Substitutions in a nanobody designed against the PqqA peptide chaperone

The target is the PqqA peptide chaperone from Campylobacterales: MHKEKLIAVNNHFQLQFEKAQDCFVLLYPEGMVQLNQSAGEIMNQCDGTKNFNQIVETLEKKFDMSGLEKDVEAFFTEAFERKWVNYVD

The starting nanobody, numbered sequentially along its chain, is: ELQLVESGGGLVQAGGSLTVSCAASGRRVALDAMGWSRQAPGKERELVAVIELFGSAKYADTVKGRFTISRDNAKNTLYLQMNSLKPEDTAMYYCAAKTVTRDDEDYWGQGTQVTVSG

The predicted pose of the binder on its target:
């Protein structure tokens, strides 16, 4: 994982909050992926303006938490594998 | 593979308190939606409490104000603090984990028995 590179939701998907499902979803041509709250909050930071460390810091401040680095890293390992996100730079 | 192991169940008098624990192994569960469910003899399993990393805990009406769900992500462990216990709380208590996609199957522990006499 390249922690200094900016991370964005892959253009194949559109992240949005769906009222009917009461969750964030990743929309794609053949369907959608319903995210749990934690995954949705992390994906919502992936707008191409922040790298991994900045995303962790933003989440820790937003939710008044610490020690998220390993858990967010584990999330991105899966998110990159599933091609939900890519690097901008 | 993820495994969930509950502990801390036992016999307690009505009005008493008990904490049950759920140790996760095989992977980190901080991003999972974690919860406790219970099943009394002859009844269907019911959701008791659920917590996500960033969200407030949610509780069944029957336990609200008496039970507190919490997690220690460093220890990969989920807790349920049960106060003001009633005989109606007697059940097998199960830990469950739902992954980052809501459509996937839940992982369940084997359960820990809580018996409230009174």
């Amino acid at each position: 994982m390249h922690k200094e590179k900016l991370i964005a939701v892959n253009n194949h998907f559109q992240l949005q909050f769906e009222k009917a499902q009461d969750c964030f979803v990743l929309l794609y041509p053949e369907g959608m992926v319903q995210l749990n709250q934690s995954a949705g909050e992390i994906m919502n930071q992936c707008d191409g303006t922040k790298n991994f460390n900045q995303i962790v810091e933003t989440l820790e401040k937003k939710f008044d938490m610490s020690g998220l680095e390993k858990d967010v890293e584990a999330f991105f390992t899966e998110a990159f594998e599933r091609k939900w996100v890519n690097y901008v730079d | 593979e993820l495994q969930l192991v509950e502990s801390g169940g036992g016999l307690v008098q009505a009005g008493g308190s008990l904490t049950v624990s759920c140790a996760a192994s095989g992977r980190r569960v901080a991003l999972d939606a974690m919860g406790w469910s219970r099943q009394a003899p002859g009844k269907e399993r019911e959701l008791v409490a659920v917590i996500e990393l960033f969200g407030s805990a949610k509780y069944a009406d029957t336990v609200k104000g008496r039970f507190t769900i919490s997690r220690d992500n460093a220890k990969n462990t989920l807790y349920l603090q049960m106060n003001s216990l009633k005989p109606e709380d007697t059940a097998m208590y199960y830990c469950a984990a739902k992954t980052v996609t809501r459509d996937d199957e839940d992982y369940w522990g084997q359960g820990t028995q809580v018996t409230v006499s009174g």

Every structure and binding outcome described here is a computational prediction, not a measurement.

Binding is evaluated for R102->K, which is predicted neither to help nor to hurt. In the binder's CDR3 loop, arginine and lysine both rest against target C23, Q34, L35 and N36 and pair backbone to backbone with target Q34. Lysine gives up a hydrogen bond to the backbone of target Q21, so that bond seems dispensable. The starting design remains the reference, the best so far, against which the next candidate is judged.

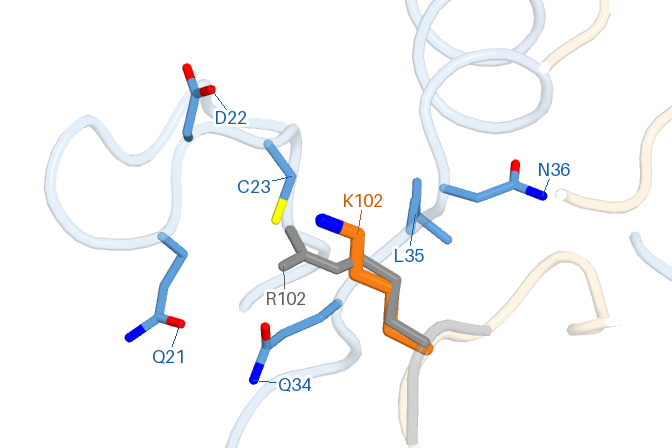
Binder R102->K beside target Q21, C23 and Q34, with the old side chain gray, the new one orange and target residues blue. Throughout, dashed lines are the polar contacts of just the one model drawn; the text counts only contacts that most of the models share.

D32->K + F54->W makes predicted binding much weaker. In the reference, binder D32 in CDR1 only grazes target N36, while binder F54 in CDR2 nestles among target S38, E41, F63, M65 and L68. The candidate cannot be placed reliably on the target, so its contacts offer no explanation, and neither substitution can be blamed alone.

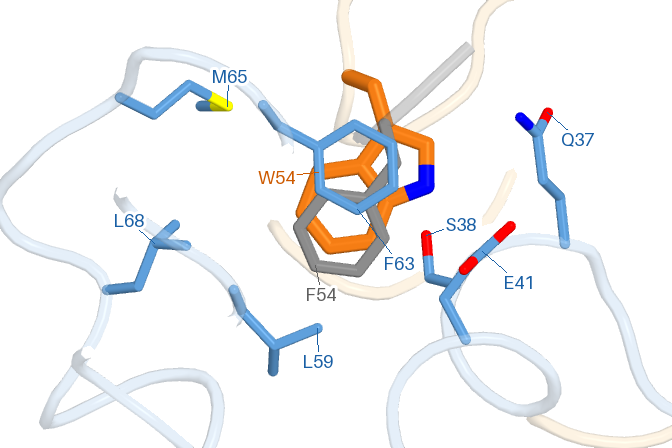
Binder F54->W with target E41, F63, M65 and L68.

Per the model, D103->Q probably leaves recognition of the target intact. The CDR3 aspartate hardly reaches target Q34, whereas the longer glutamine lies against it and hydrogen bonds to its backbone. Elsewhere, binder G55 loses its backbone hydrogen bond to target Q37. With no net gain, the reference stays.

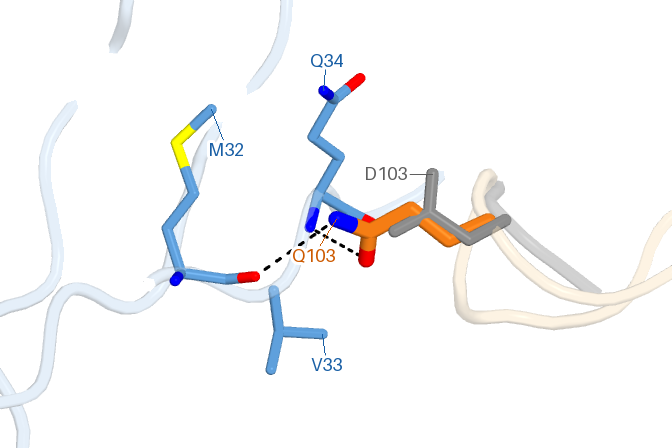
Binder D103->Q near target M32, V33 and Q34.

Introducing F54->V is expected to lower binding. Valine touches target Q37 and F63 but gives up the ring's contacts with target S38, E41, M65 and L68, and the bond from binder G55 to target Q37 also goes. Although hydrophobic, valine is probably too small to cover this largely nonpolar patch.

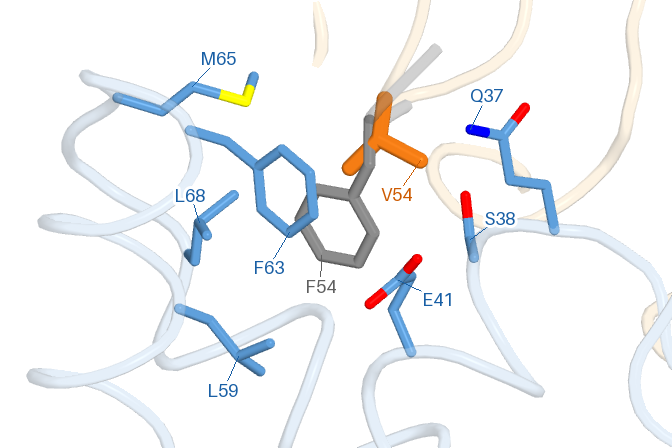
Binder F54->V with target Q37, F63, M65 and L68.

Binding is evaluated for L53->I + G55->A, and the prediction shows little change. In CDR2, isoleucine preserves leucine's contact with target M65, while alanine lacks glycine's backbone bond to target Q37. Binder E52 also loses its packing against target Q37 and its bond to the backbone of target S38. The pair appears tolerated but is not kept.

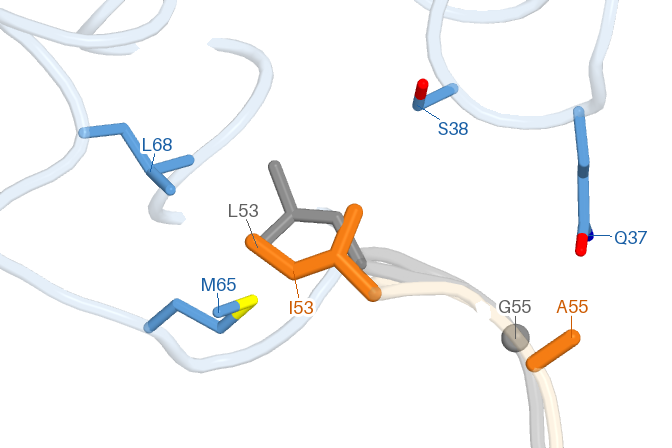
Binder L53->I + G55->A near target Q37, S38 and M65.

R28->W + R102->T makes modelled binding essentially no different. In CDR1, tryptophan replaces a salt bridge to target D71 with a hydrogen bond and leans on target K70. Threonine keeps only the contacts with target Q34, including the backbone pairing, which may matter more than the long side chain. Binder L53 shifts from target M65 to D71, and binder L31 loses target S38 and I42. The reference is unchanged.

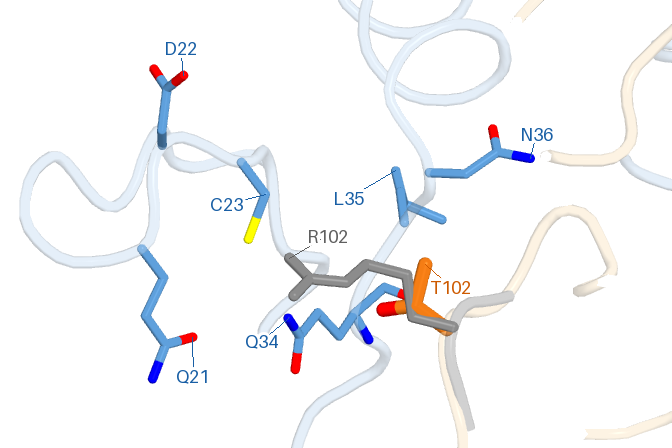
Binder R102->T with target Q21, C23, Q34 and L35.

Per the model, F54->Y + V100->T probably impairs recognition. Binder V100 in CDR3 pairs its backbone with target N36 and sits against target A39, F75 and W84. Both substitutions bring a hydroxyl to largely nonpolar surroundings, where shedding water could be costly. That remains a guess, because the candidate has no dependable modelled placement and the two effects are not separated.

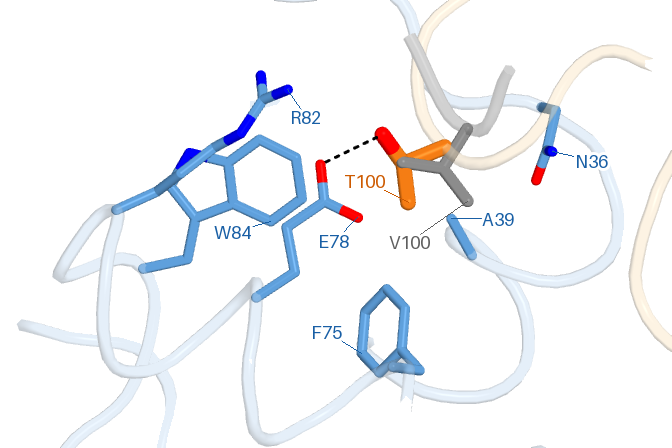
Binder V100->T with target N36, A39, F75 and W84.

Introducing A30->H + T101->W is predicted to lower binding. In CDR1, histidine retains alanine's contact with target D71 and adds a hydrogen bond. In CDR3, threonine lies against target V33 and W84, whereas tryptophan leaves V33 for target E78 and R82 while keeping W84. Binder E52 and R102 lose bonds to the backbones of target S38 and Q21, respectively. The added bulk may disturb the fit, though either substitution could be responsible.

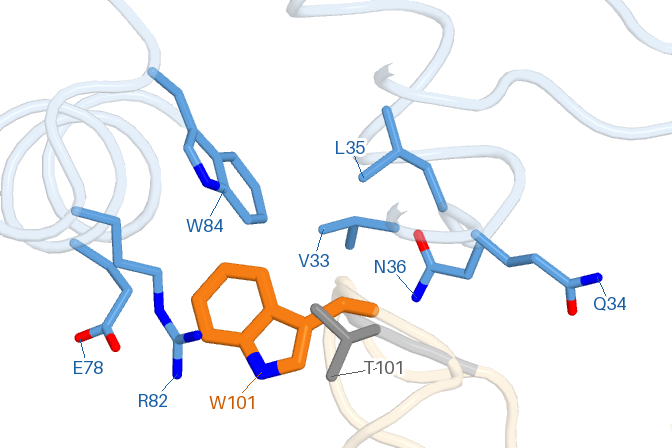
Binder T101->W with target V33, E78, R82 and W84.

Binding is evaluated for A33->T, which is predicted to help. This CDR1 alanine scarcely meets target N36, but threonine hydrogen bonds to it, and binder V100 now rests against it too. A small polar side chain plausibly suits the asparagine's amide well enough to outweigh the backbone bonds lost from binder G55 to target Q37 and from binder T99 to target N36. This candidate becomes the reference.

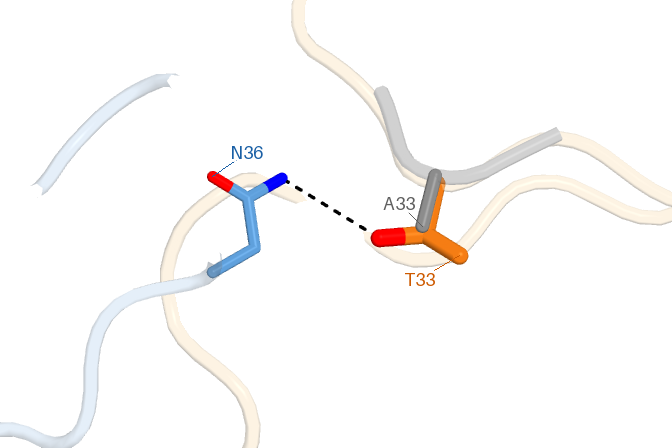
Binder A33->T beside target N36.

D103->E leaves computed binding about the same. Aspartate has no lasting target contact here, while the longer glutamate hydrogen bonds to the backbone of target Q34. Meanwhile, binder R102 loses contact with target L35. A new hydrogen bond need not bring a net benefit, and the candidate is set aside.

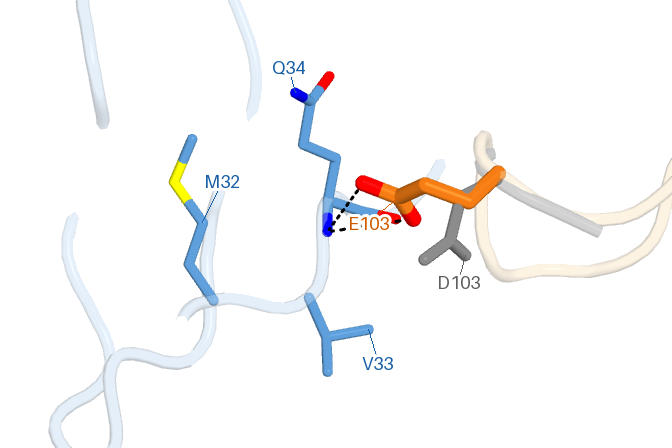
Binder D103->E near target M32, V33 and Q34.

Per the model, A30->S probably enhances recognition. Alanine simply lies against target D71, whereas serine hydrogen bonds to it, with no other contacts changing. A compact hydroxyl likely suits the carboxylate better than a methyl group does. Histidine also bonds here, but its effect is entangled with that of T101->W. The reference now carries A30->S + A33->T.

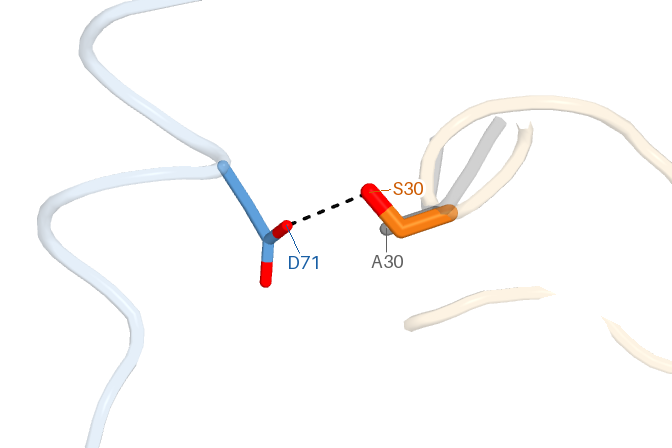
Binder A30->S beside target D71.

Introducing R28->S is expected to leave binding intact. The salt bridge to target D71 disappears, and serine finds no stable partner. Surface salt bridges often contribute little because water competes for both charges, which may apply here. The reference keeps its arginine.

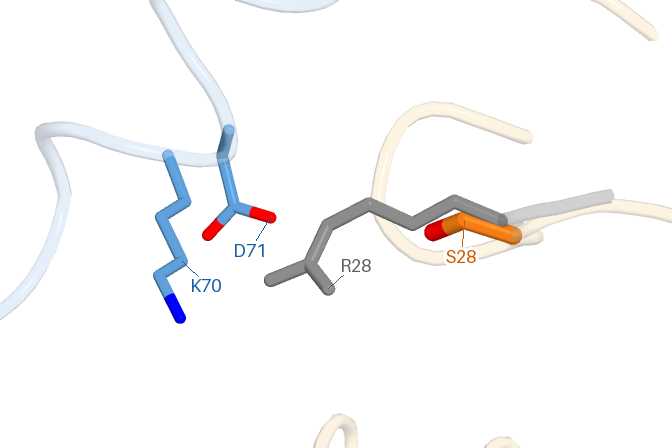
Binder R28->S near target K70 and D71.

Binding is evaluated for R28->A + V100->Q, which is predicted to hurt. Alanine drops the salt bridge to target D71. Glutamine maintains the backbone pairing with target N36 but trades packing against target N36 and A39 for F75, while binder L31 picks up target A74. Since serine is tolerated at binder position 28, the longer, polar glutamine is the likelier cause, although it is not tested alone.

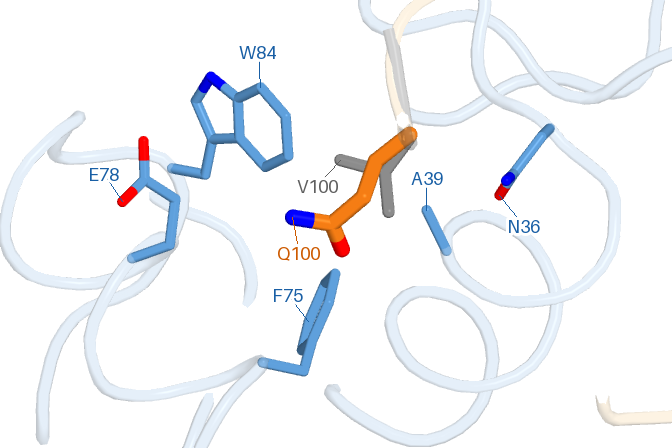
Binder V100->Q with target N36, A39 and F75.

R102->K, applied to the current reference, makes predicted binding no different. Again the bond to the backbone of target Q21 goes, while the packing and the backbone pairing with target Q34 survive. Lysine appears to be an adequate stand-in, but it is not adopted.

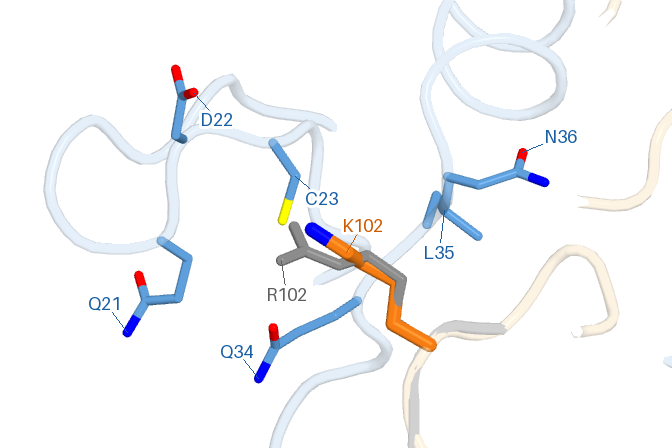
Binder R102->K with target Q21, C23, Q34 and N36.

Per the model, T101->V + D103->E probably enhances recognition. Valine meets target V33 and W84 just as threonine does, but with a methyl in place of the hydroxyl. Glutamate, unlike aspartate, lies against target Q34 and bonds to its backbone, and binder F54 gains a backbone hydrogen bond to target S38. D103->E alone is neutral on an earlier reference, which hints that valine's nonpolar match matters, though the two may cooperate. Both enter the reference.

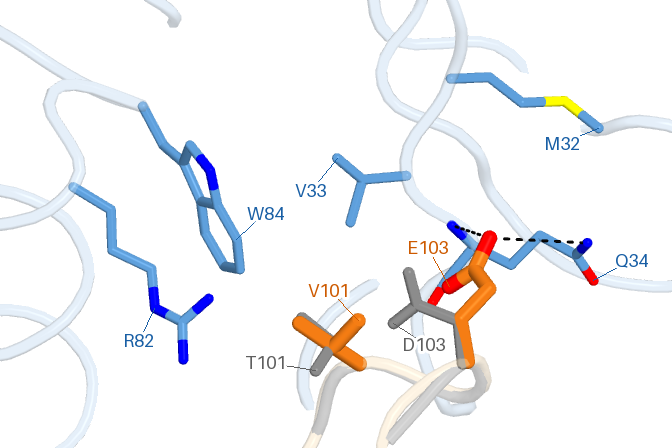
Binder T101->V + D103->E with target V33, Q34 and W84.

Introducing G55->A is predicted to leave binding intact. Both residues merely brush target Q37, and the backbone hydrogen bond of binder F54 switches from target S38 to Q37. There seems to be room for a methyl group but no reward for it, so glycine stays.

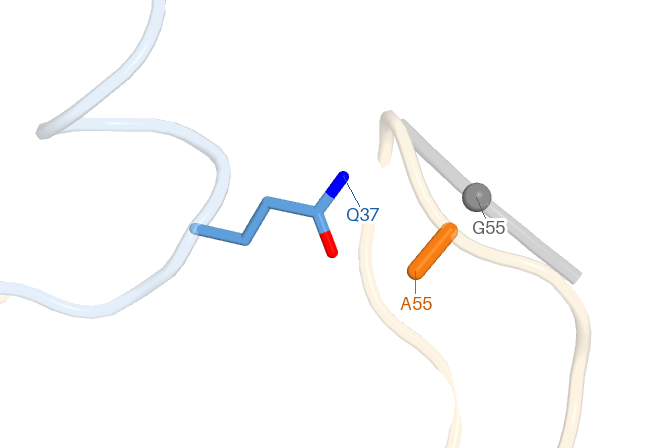
Binder G55->A beside target Q37.

Binding is evaluated for L53->V, which hurts it in the prediction. Leucine reaches target M65 and L68 and makes a backbone hydrogen bond to target S38, whereas valine retains only M65. Binder F54 also loses its bond to target S38, and binder V100 parts from target W84. Given the earlier tolerance of isoleucine, which is similarly branched, valine's shorter reach is the more likely problem.

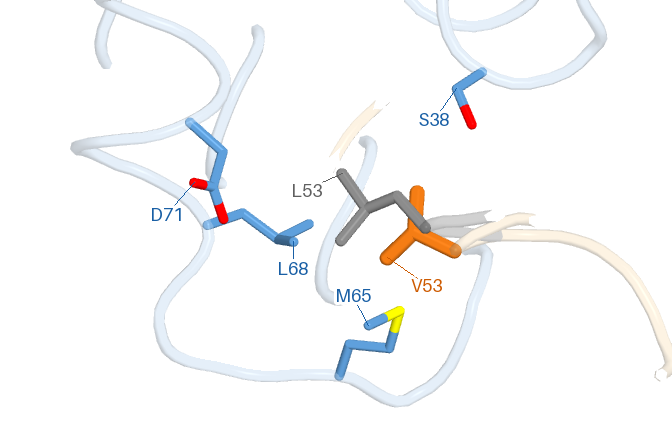
Binder L53->V with target S38, M65 and L68.

V101->Y makes predicted binding much weaker. Tyrosine keeps target V33 and W84 and adds packing and a hydrogen bond with target R82. However, binder F54 loses its bond to target S38, and binder V100 and E103 no longer lie against target W84 and Q34, respectively. As may happen with tryptophan here, a large ring seems to gain its own contacts at the expense of the wider fit.

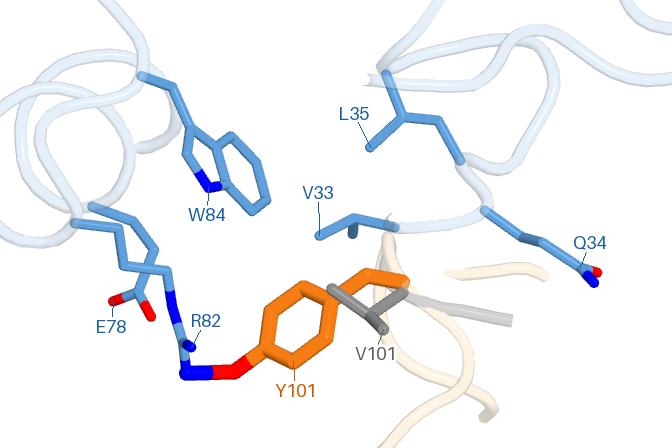
Binder V101->Y with target V33, R82 and W84.

The best design overall carries A30->S + A33->T + T101->V + D103->E and is predicted to bind far better than the starting nanobody, with a confidently modelled interface. Its sequence is: ELQLVESGGGLVQAGGSLTVSCAASGRRVSLDTMGWSRQAPGKERELVAVIELFGSAKYADTVKGRFTISRDNAKNTLYLQMNSLKPEDTAMYYCAAKTVVREDEDYWGQGTQVTVSG

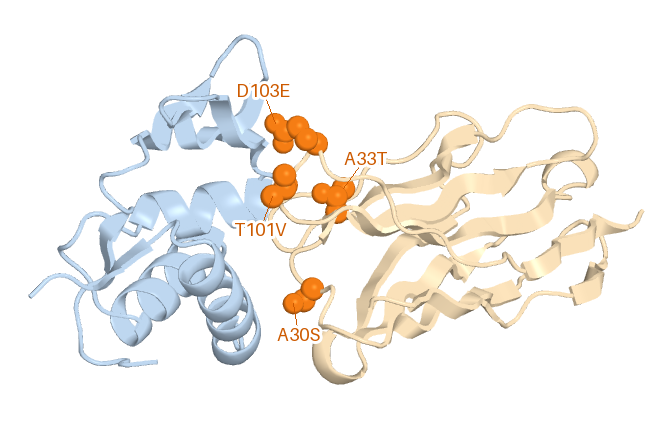
The final complex, with the target pale blue, the binder pale orange and side chains that differ from the start as orange spheres.

Against this target, the predictions favor small hydrogen-bonding side chains in CDR1, with binder S30 meeting target D71 and binder T33 meeting target N36. Between them, binder L31 bonds through its backbone to target N36 and rests on target F75. In CDR2, binder E52 hydrogen bonds to target Q37 and S38, and the patch around target F63, M65 and L68 is best served by a leucine-sized residue at binder position 53 and phenylalanine at 54.

In CDR3, the predictions favor compact, nonpolar valines at binder positions 100 and 101, facing target A39, V33 and W84. The backbones of binder positions 100 and 102 pair with target N36 and Q34, and binder E103 also reaches Q34. The side chains at binder positions 28 and 102 appear more forgiving, and position 55 accepts alanine. The predictions argue against shrinking binder position 53 or 54 to valine, placing a large aromatic ring at 101 and, less certainly, putting a polar side chain at 100.